# Tuning a nanobody against a carbohydrate-binding protein

The target, a carbohydrate-binding protein or one domain of it: MSHYRSNYALVEFGELLADREGALDVPWATFAGDESTEQTFEVPVDGAVDGYVTVQALDVDAYGHEILVNGDPLSGFDIPPASGWQSWMDVMTGATLHEGENTIQVRRDTDSRDAFVVGTVRVNWREPVA

The starting binder, a nanobody (VHH): QVQLVESGGGLVQAGGTLKLSCAASGSISEFTHLAWYRQAPGKQRELVASINSDGKTYYADSVKGRFTISKDNAENTLYLRMNSLKPEDTAVYYCKAYLWVGGISIPYWGQGTQVTVSS

The target site combines strand residues (Thr54 and Gln86 through Asp90) with loop residues (Tyr63, Pro73, Ser75 through Asp78, and Pro80). The nanobody's CDR3 lies along the strand carrying Trp88, while its framework, CDR1 and CDR2 mostly meet the loops. Numbering is sequential along each chain.

All structures and binding outcomes here are computer predictions, not measurements. Each step makes substitutions in the reference, the best design so far, and is compared with it.

## Step 1

Is H33Q with Y98A predicted to strengthen, weaken or preserve binding?

Result: It weakens binding greatly, by this estimate. In the reference, CDR1 His33 and CDR3 Tyr98 both rest against target Pro80 and Trp88, and the histidine hydrogen-bonds to the backbone of target Pro81. The variant has no reliable pose. Losing both rings may strip away important packing.

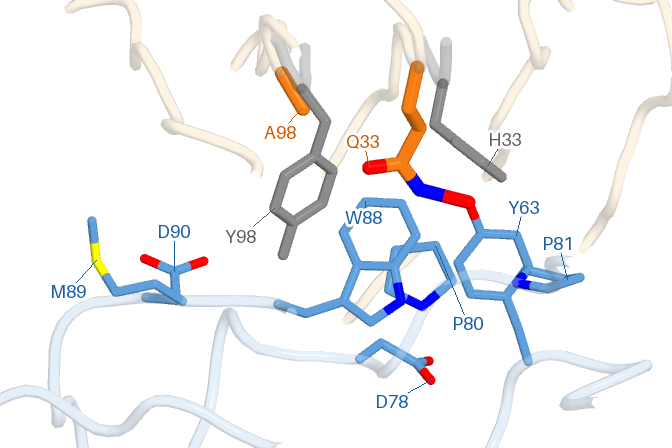
H33Q and Y98A near target Pro80 and Trp88, with old side chains gray, new ones orange and target residues blue. Throughout, dashed lines are the polar contacts of just the one model drawn; the text goes by what most predictions agree on, which may be fewer bonds.

## Step 2

Does the H33Y, K96Y variant bind less well than the reference?

Result: Yes, it is predicted to bind far less well. CDR3 Lys96 normally forms a salt bridge with target Asp90 and a hydrogen bond to the target Gly76 backbone. Tyrosine cannot supply that charge, and it adds bulk in place of His33. Either could matter, since the variant cannot be placed with confidence.

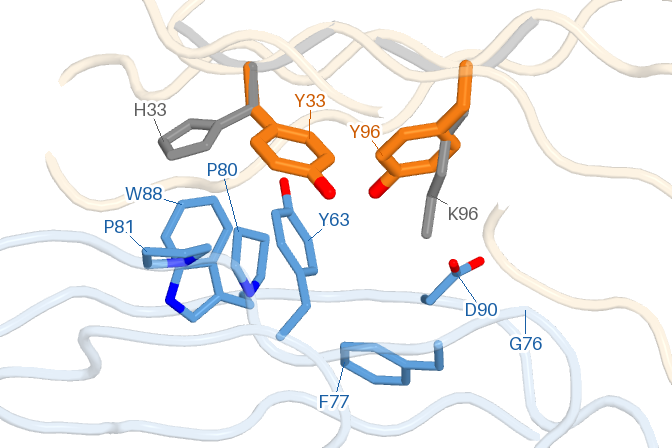
H33Y and K96Y laid onto the earlier design's pose, near target Gly76, Pro80 and Asp90.

## Step 3

Do K96S and S105Y together raise binding?

Result: They don't; they lower predicted binding. Ser96 makes none of the lysine's bonds, and framework Trp109 loses its contact with target Gly76. In CDR3, Tyr105 keeps the serine's backbone hydrogen bonds with target Ser87 and Met89 and its packing against target Trp88. The missing lysine is therefore the likelier cause.

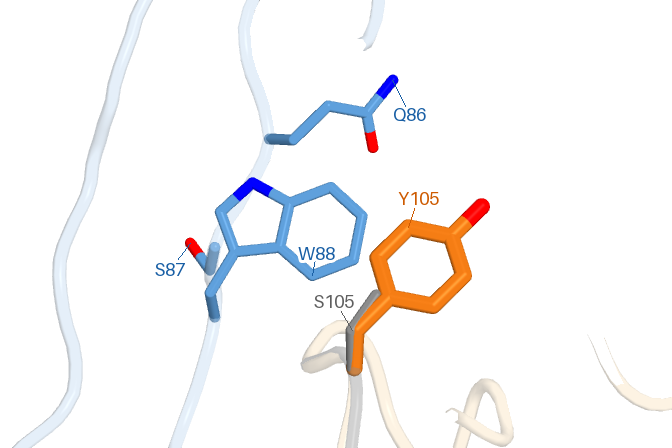
S105Y beside target Gln86, Ser87 and Trp88.

## Step 4

What is your best estimate for S105N with I106D: stronger, weaker or preserved binding?

Result: Roughly preserved, by this estimate, and the reference stays. Asn105 retains the serine's contacts and adds a hydrogen bond to the target Ser87 backbone. Next along CDR3, Asp106 only grazes target Met89, where isoleucine had packed. A polar gain may offset a hydrophobic loss.

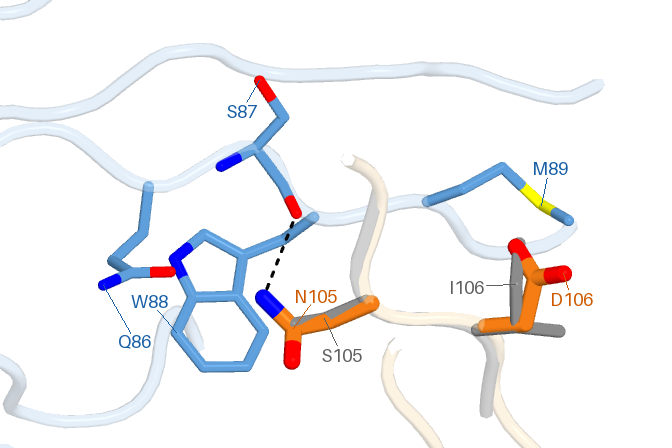
S105N and I106D along target Gln86 through Met89.

## Step 5

Is the Y58M, K96R variant a poorer binder than the reference?

Result: Yes, far poorer in the prediction, with no dependable pose. Methionine removes the CDR2 ring that lay against target Tyr63. Arginine keeps the positive charge facing target Asp90, but its broader tip may fit poorly. The two effects cannot be separated.

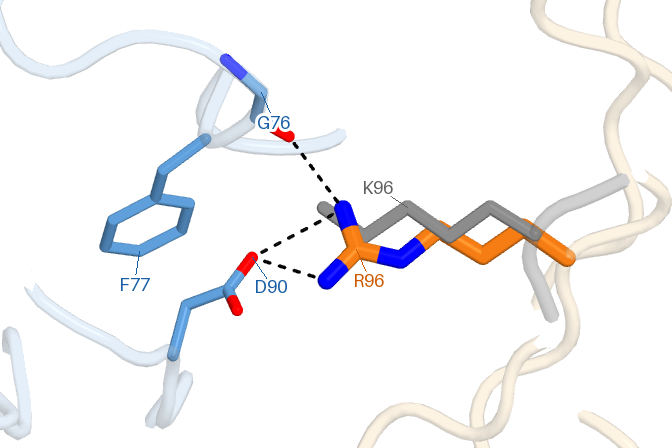
K96R near target Gly76, Phe77 and Asp90.

## Step 6

Does Y98L with S105D raise binding?

Result: It doesn't; computed binding falls sharply, and the pose is uncertain. Leucine lacks the flat ring that Tyr98 sets against target Pro80 and Trp88. Aspartate at binder position 105 brings negative charge toward an already acidic target, which might also contribute.

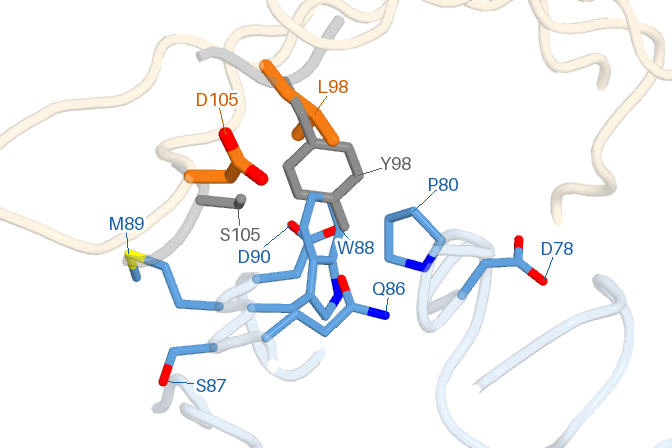
Y98L and S105D near target Pro80, Trp88 and Asp90.

## Step 7

Would you expect H33Y with S105L to strengthen, weaken or preserve binding?

Result: The pair weakens it greatly, by this estimate, leaving no trustworthy pose. Binder position 105 held its contacts with a bulky tyrosine in step 3, so suspicion falls more on Tyr33, which may be too large for the histidine's place beside target Pro80 and Trp88.

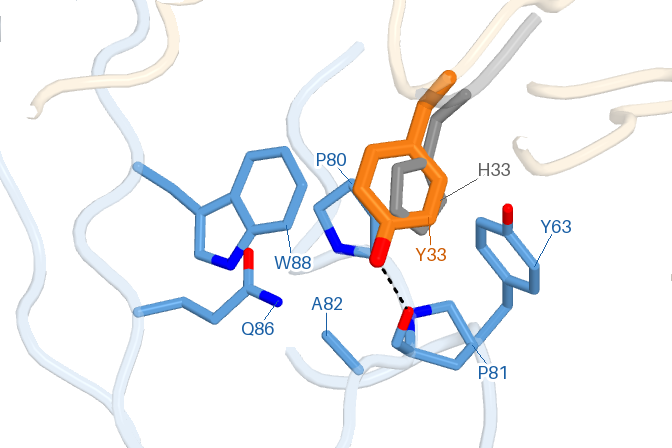
H33Y near target Pro80, Pro81 and Trp88.

## Step 8

Does the Y98I, G103S variant bind less well than the reference?

Result: Yes, far less well as modelled. Ile98 still meets target Trp88 but loses target Pro80, while CDR3 position 103 only brushes target Ser87 either way. Binder Ser105 loses its backbone pairing with target Ser87 and Met89. Despite new contacts elsewhere, this suggests that CDR3 has shifted against the strand.

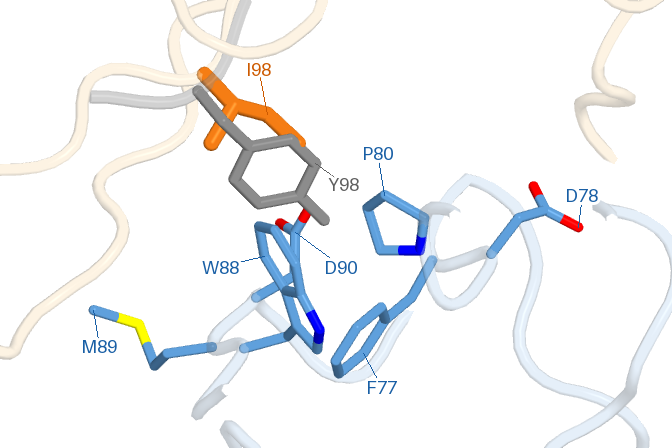
Y98I near target Pro80, Trp88 and Asp90.

## Step 9

Do H33L and I106V together raise binding?

Result: They do in the prediction, and both carry forward in a new reference. Leu33 keeps the contact with target Pro80 but gives up target Trp88 and Pro81. Val106 packs against target Met89, as isoleucine did.

Elsewhere, framework Tyr37 and Leu47 gain packing against target Asp78, and binder Tyr98 gains a hydrogen bond to target Asp90, though framework Arg45 loses its bond to target Ser75. The compact hydrophobic pair may let neighbouring residues settle more closely.

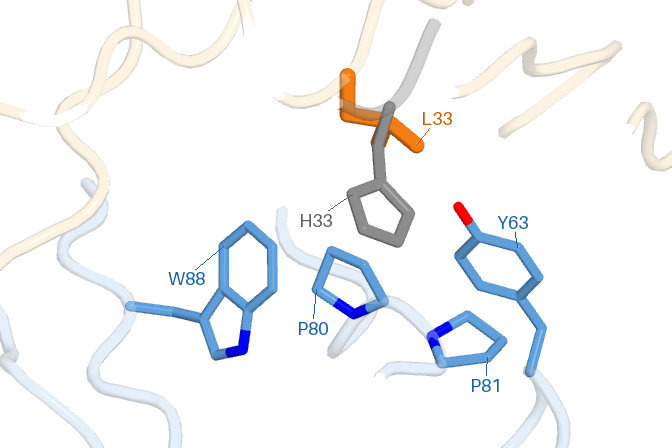
H33L near target Pro80, Pro81 and Trp88.

## Step 10

Does S50Y with G103V strengthen, weaken or preserve binding?

Result: It weakens binding greatly, by this estimate. CDR2 Ser50 hydrogen-bonds to target Tyr63, whereas Tyr50 packs against that residue and target Pro81. Binder Val103 scarcely reaches the strand. Framework Tyr37 and Leu47 lose their hold on target Asp78, suggesting that the larger ring displaces its neighbours.

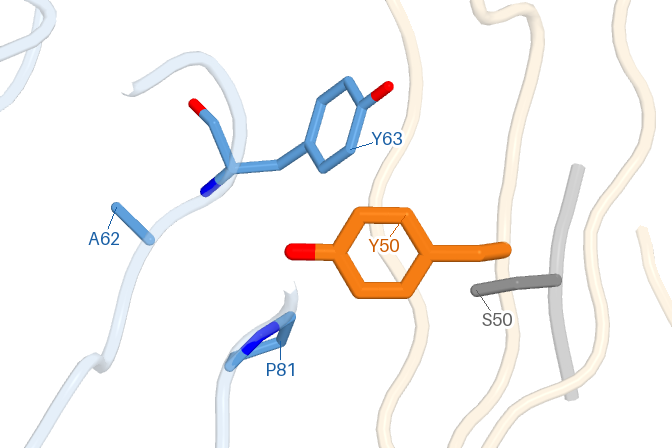
S50Y beside target Ala62, Tyr63 and Pro81.

## Step 11

Does the Y58K, P107E variant bind less well than the reference?

Result: Yes, predicted binding is much poorer, and no convincing pose emerges. Charged side chains replace binder Tyr58, which rests on target Tyr63, and CDR3 Pro107, which rests on target Met89 and Asp90. The glutamate could be repelled by that aspartate.

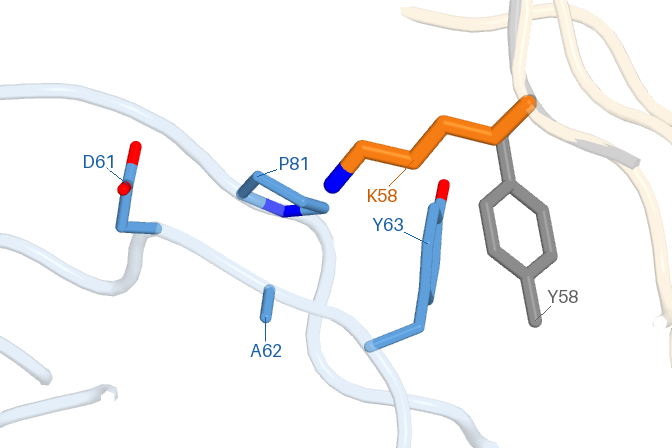
Y58K laid onto the earlier design's pose, near target Asp61 and Tyr63.

## Step 12

Does I104D with P107N raise binding?

Result: It doesn't; predicted binding drops steeply, and the pose is unresolved. In the reference, CDR3 Ile104 covers target Thr54, Ser87 and Met89, and Pro107 meets the same methionine. Making both positions polar probably removes useful hydrophobic cover.

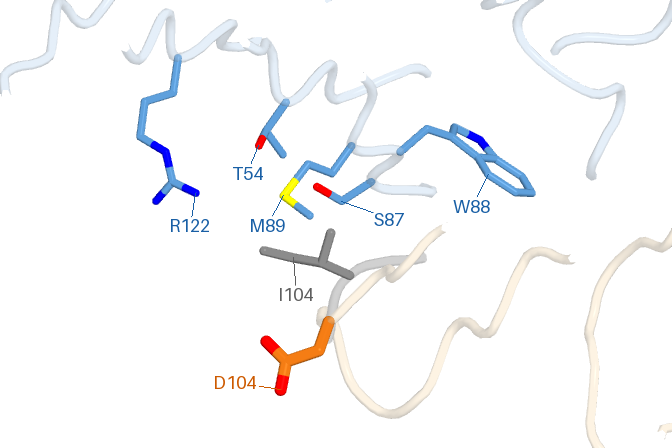
I104D laid onto the earlier design's pose, near target Thr54, Ser87 and Met89.

## Step 13

What is your best estimate for W100N with I104V: stronger, weaker or preserved binding?

Result: Stronger, by this estimate, and the variant becomes the reference. Neither tryptophan nor asparagine at CDR3 position 100 makes a lasting target contact. Val104 stays against target Ser87 and Met89 but no longer reaches target Thr54. These contacts do not explain the gain.

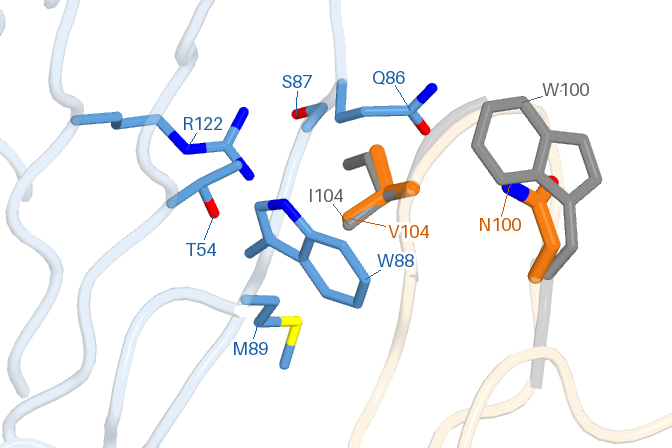
I104V and W100N with target Thr54, Ser87, Trp88 and Met89.

## Step 14

Is the T32V, S105N variant a poorer binder than the reference?

Result: No, it is predicted to bind better, and both substitutions are kept. CDR1 Thr32 only skims target Trp88, whereas valine, with a methyl in place of the hydroxyl, packs against it. Binder Asn105 preserves the backbone pairing and adds a hydrogen bond to target Gln86. Either or both could account for the gain.

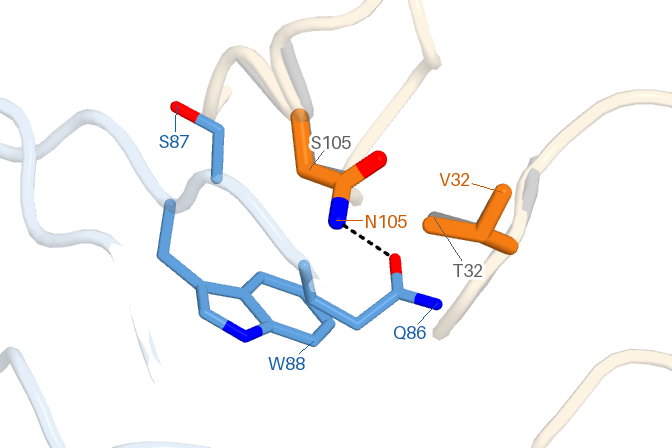
S105N and T32V beside target Gln86, Ser87 and Trp88.

## Step 15

Do N105F and P107Y together raise binding?

Result: They don't; they greatly lower predicted binding, with no reliable placement. Phenylalanine cannot reproduce the asparagine's hydrogen bond to target Gln86. Tyrosine replaces a compact, rigid proline beside target Met89 and Asp90, possibly crowding the strand or changing the shape of CDR3.

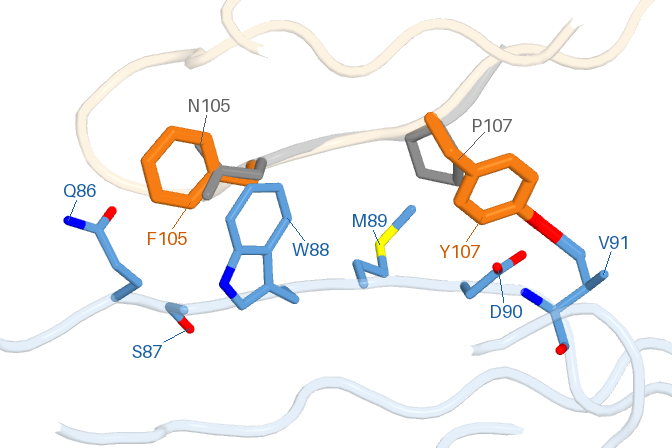
N105F and P107Y along target Gln86 through Val91.

## Step 16

Would you expect S50H with Y58F to strengthen, weaken or preserve binding?

Result: The pair weakens it, by this estimate. In CDR2, His50 keeps the hydrogen bond to target Tyr63 and adds packing there and on target Pro81, while Phe58 retains the tyrosine's contact. However, binder Val32 and Leu33 lose target Trp88 and Pro80, respectively. Extra bulk at position 50 may tilt CDR1 away.

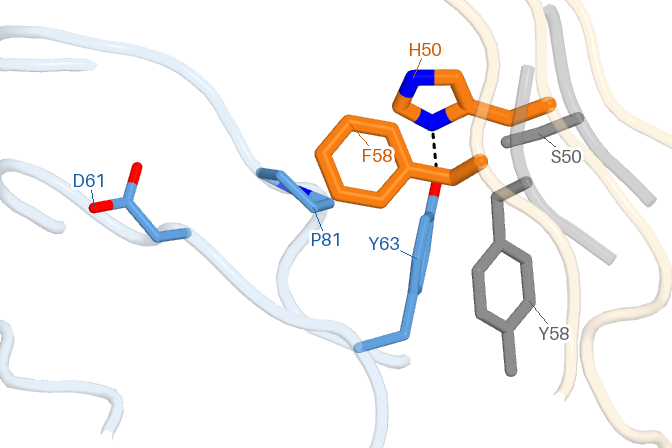
S50H and Y58F near target Asp61, Tyr63 and Pro81.

## Step 17

Does the Y58A, V104Q variant bind less well than the reference?

Result: Yes, less well as modelled. Ala58 still touches target Tyr63, and Gln104 keeps the valine's packing while adding a hydrogen bond to target Ser87. Framework Gln44 and Arg45 gain bonds to the target loop, but binder Val32 leaves target Trp88, and binder Tyr37 loses contacts with target Gly76 and Asp78. The interface appears to shift unfavorably.

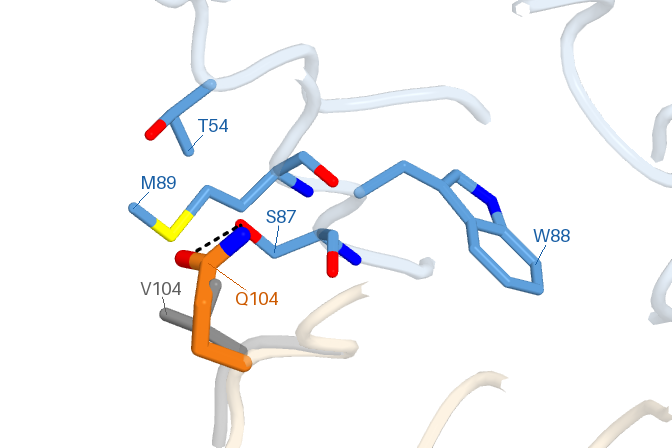
V104Q near target Thr54, Ser87 and Met89.

## The final design

The best design comes from step 14. It carries T32V, H33L, W100N, I104V, S105N and I106V, and is predicted to bind far better than the starting nanobody.

Final sequence: QVQLVESGGGLVQAGGTLKLSCAASGSISEFVLLAWYRQAPGKQRELVASINSDGKTYYADSVKGRFTISKDNAENTLYLRMNSLKPEDTAVYYCKAYLNVGGVNVPYWGQGTQVTVSS

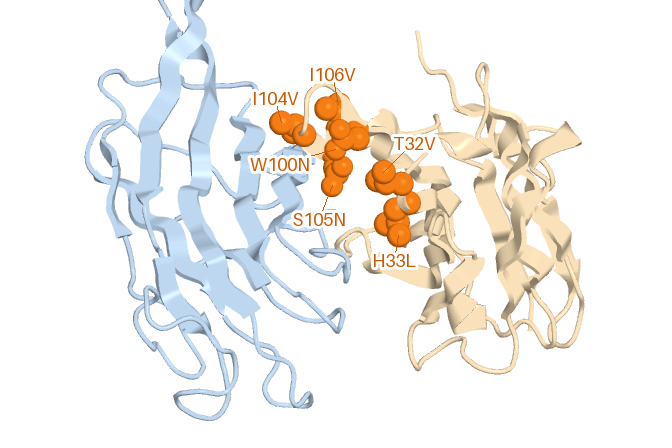
The final complex, with the target pale blue, the binder pale orange and side chains that differ from the start as orange spheres.

## What this target wants from a binder

Because substitutions come in pairs, preferences at single positions are inferences. The predictions favor a CDR3 that pairs backbone to backbone with target Ser87 and Met89 through position 105, where asparagine can also reach target Gln86. Around it, compact nonpolar Val104, Val106 and Pro107 cover target Met89.

They also favor keeping binder Lys96 for its salt bridge to target Asp90, and Tyr98 for a ring against target Trp88 and a hydrogen bond to that same aspartate. In CDR1, modest hydrophobic side chains, Val32 and Leu33, suit target Trp88 and Pro80. In CDR2, small polar Ser50 and aromatic Tyr58 meet target Tyr63, while framework Tyr37, Leu47 and Trp109 hold the target loop around Gly76 and Asp78.

The predictions disfavor every tested variant that replaces binder Lys96, Tyr98, Pro107 or Tyr58, enlarges Ser50, puts tyrosine or glutamine at position 33, or makes position 104 polar. They favor a close fit across the whole site over a new local contact that costs contacts elsewhere.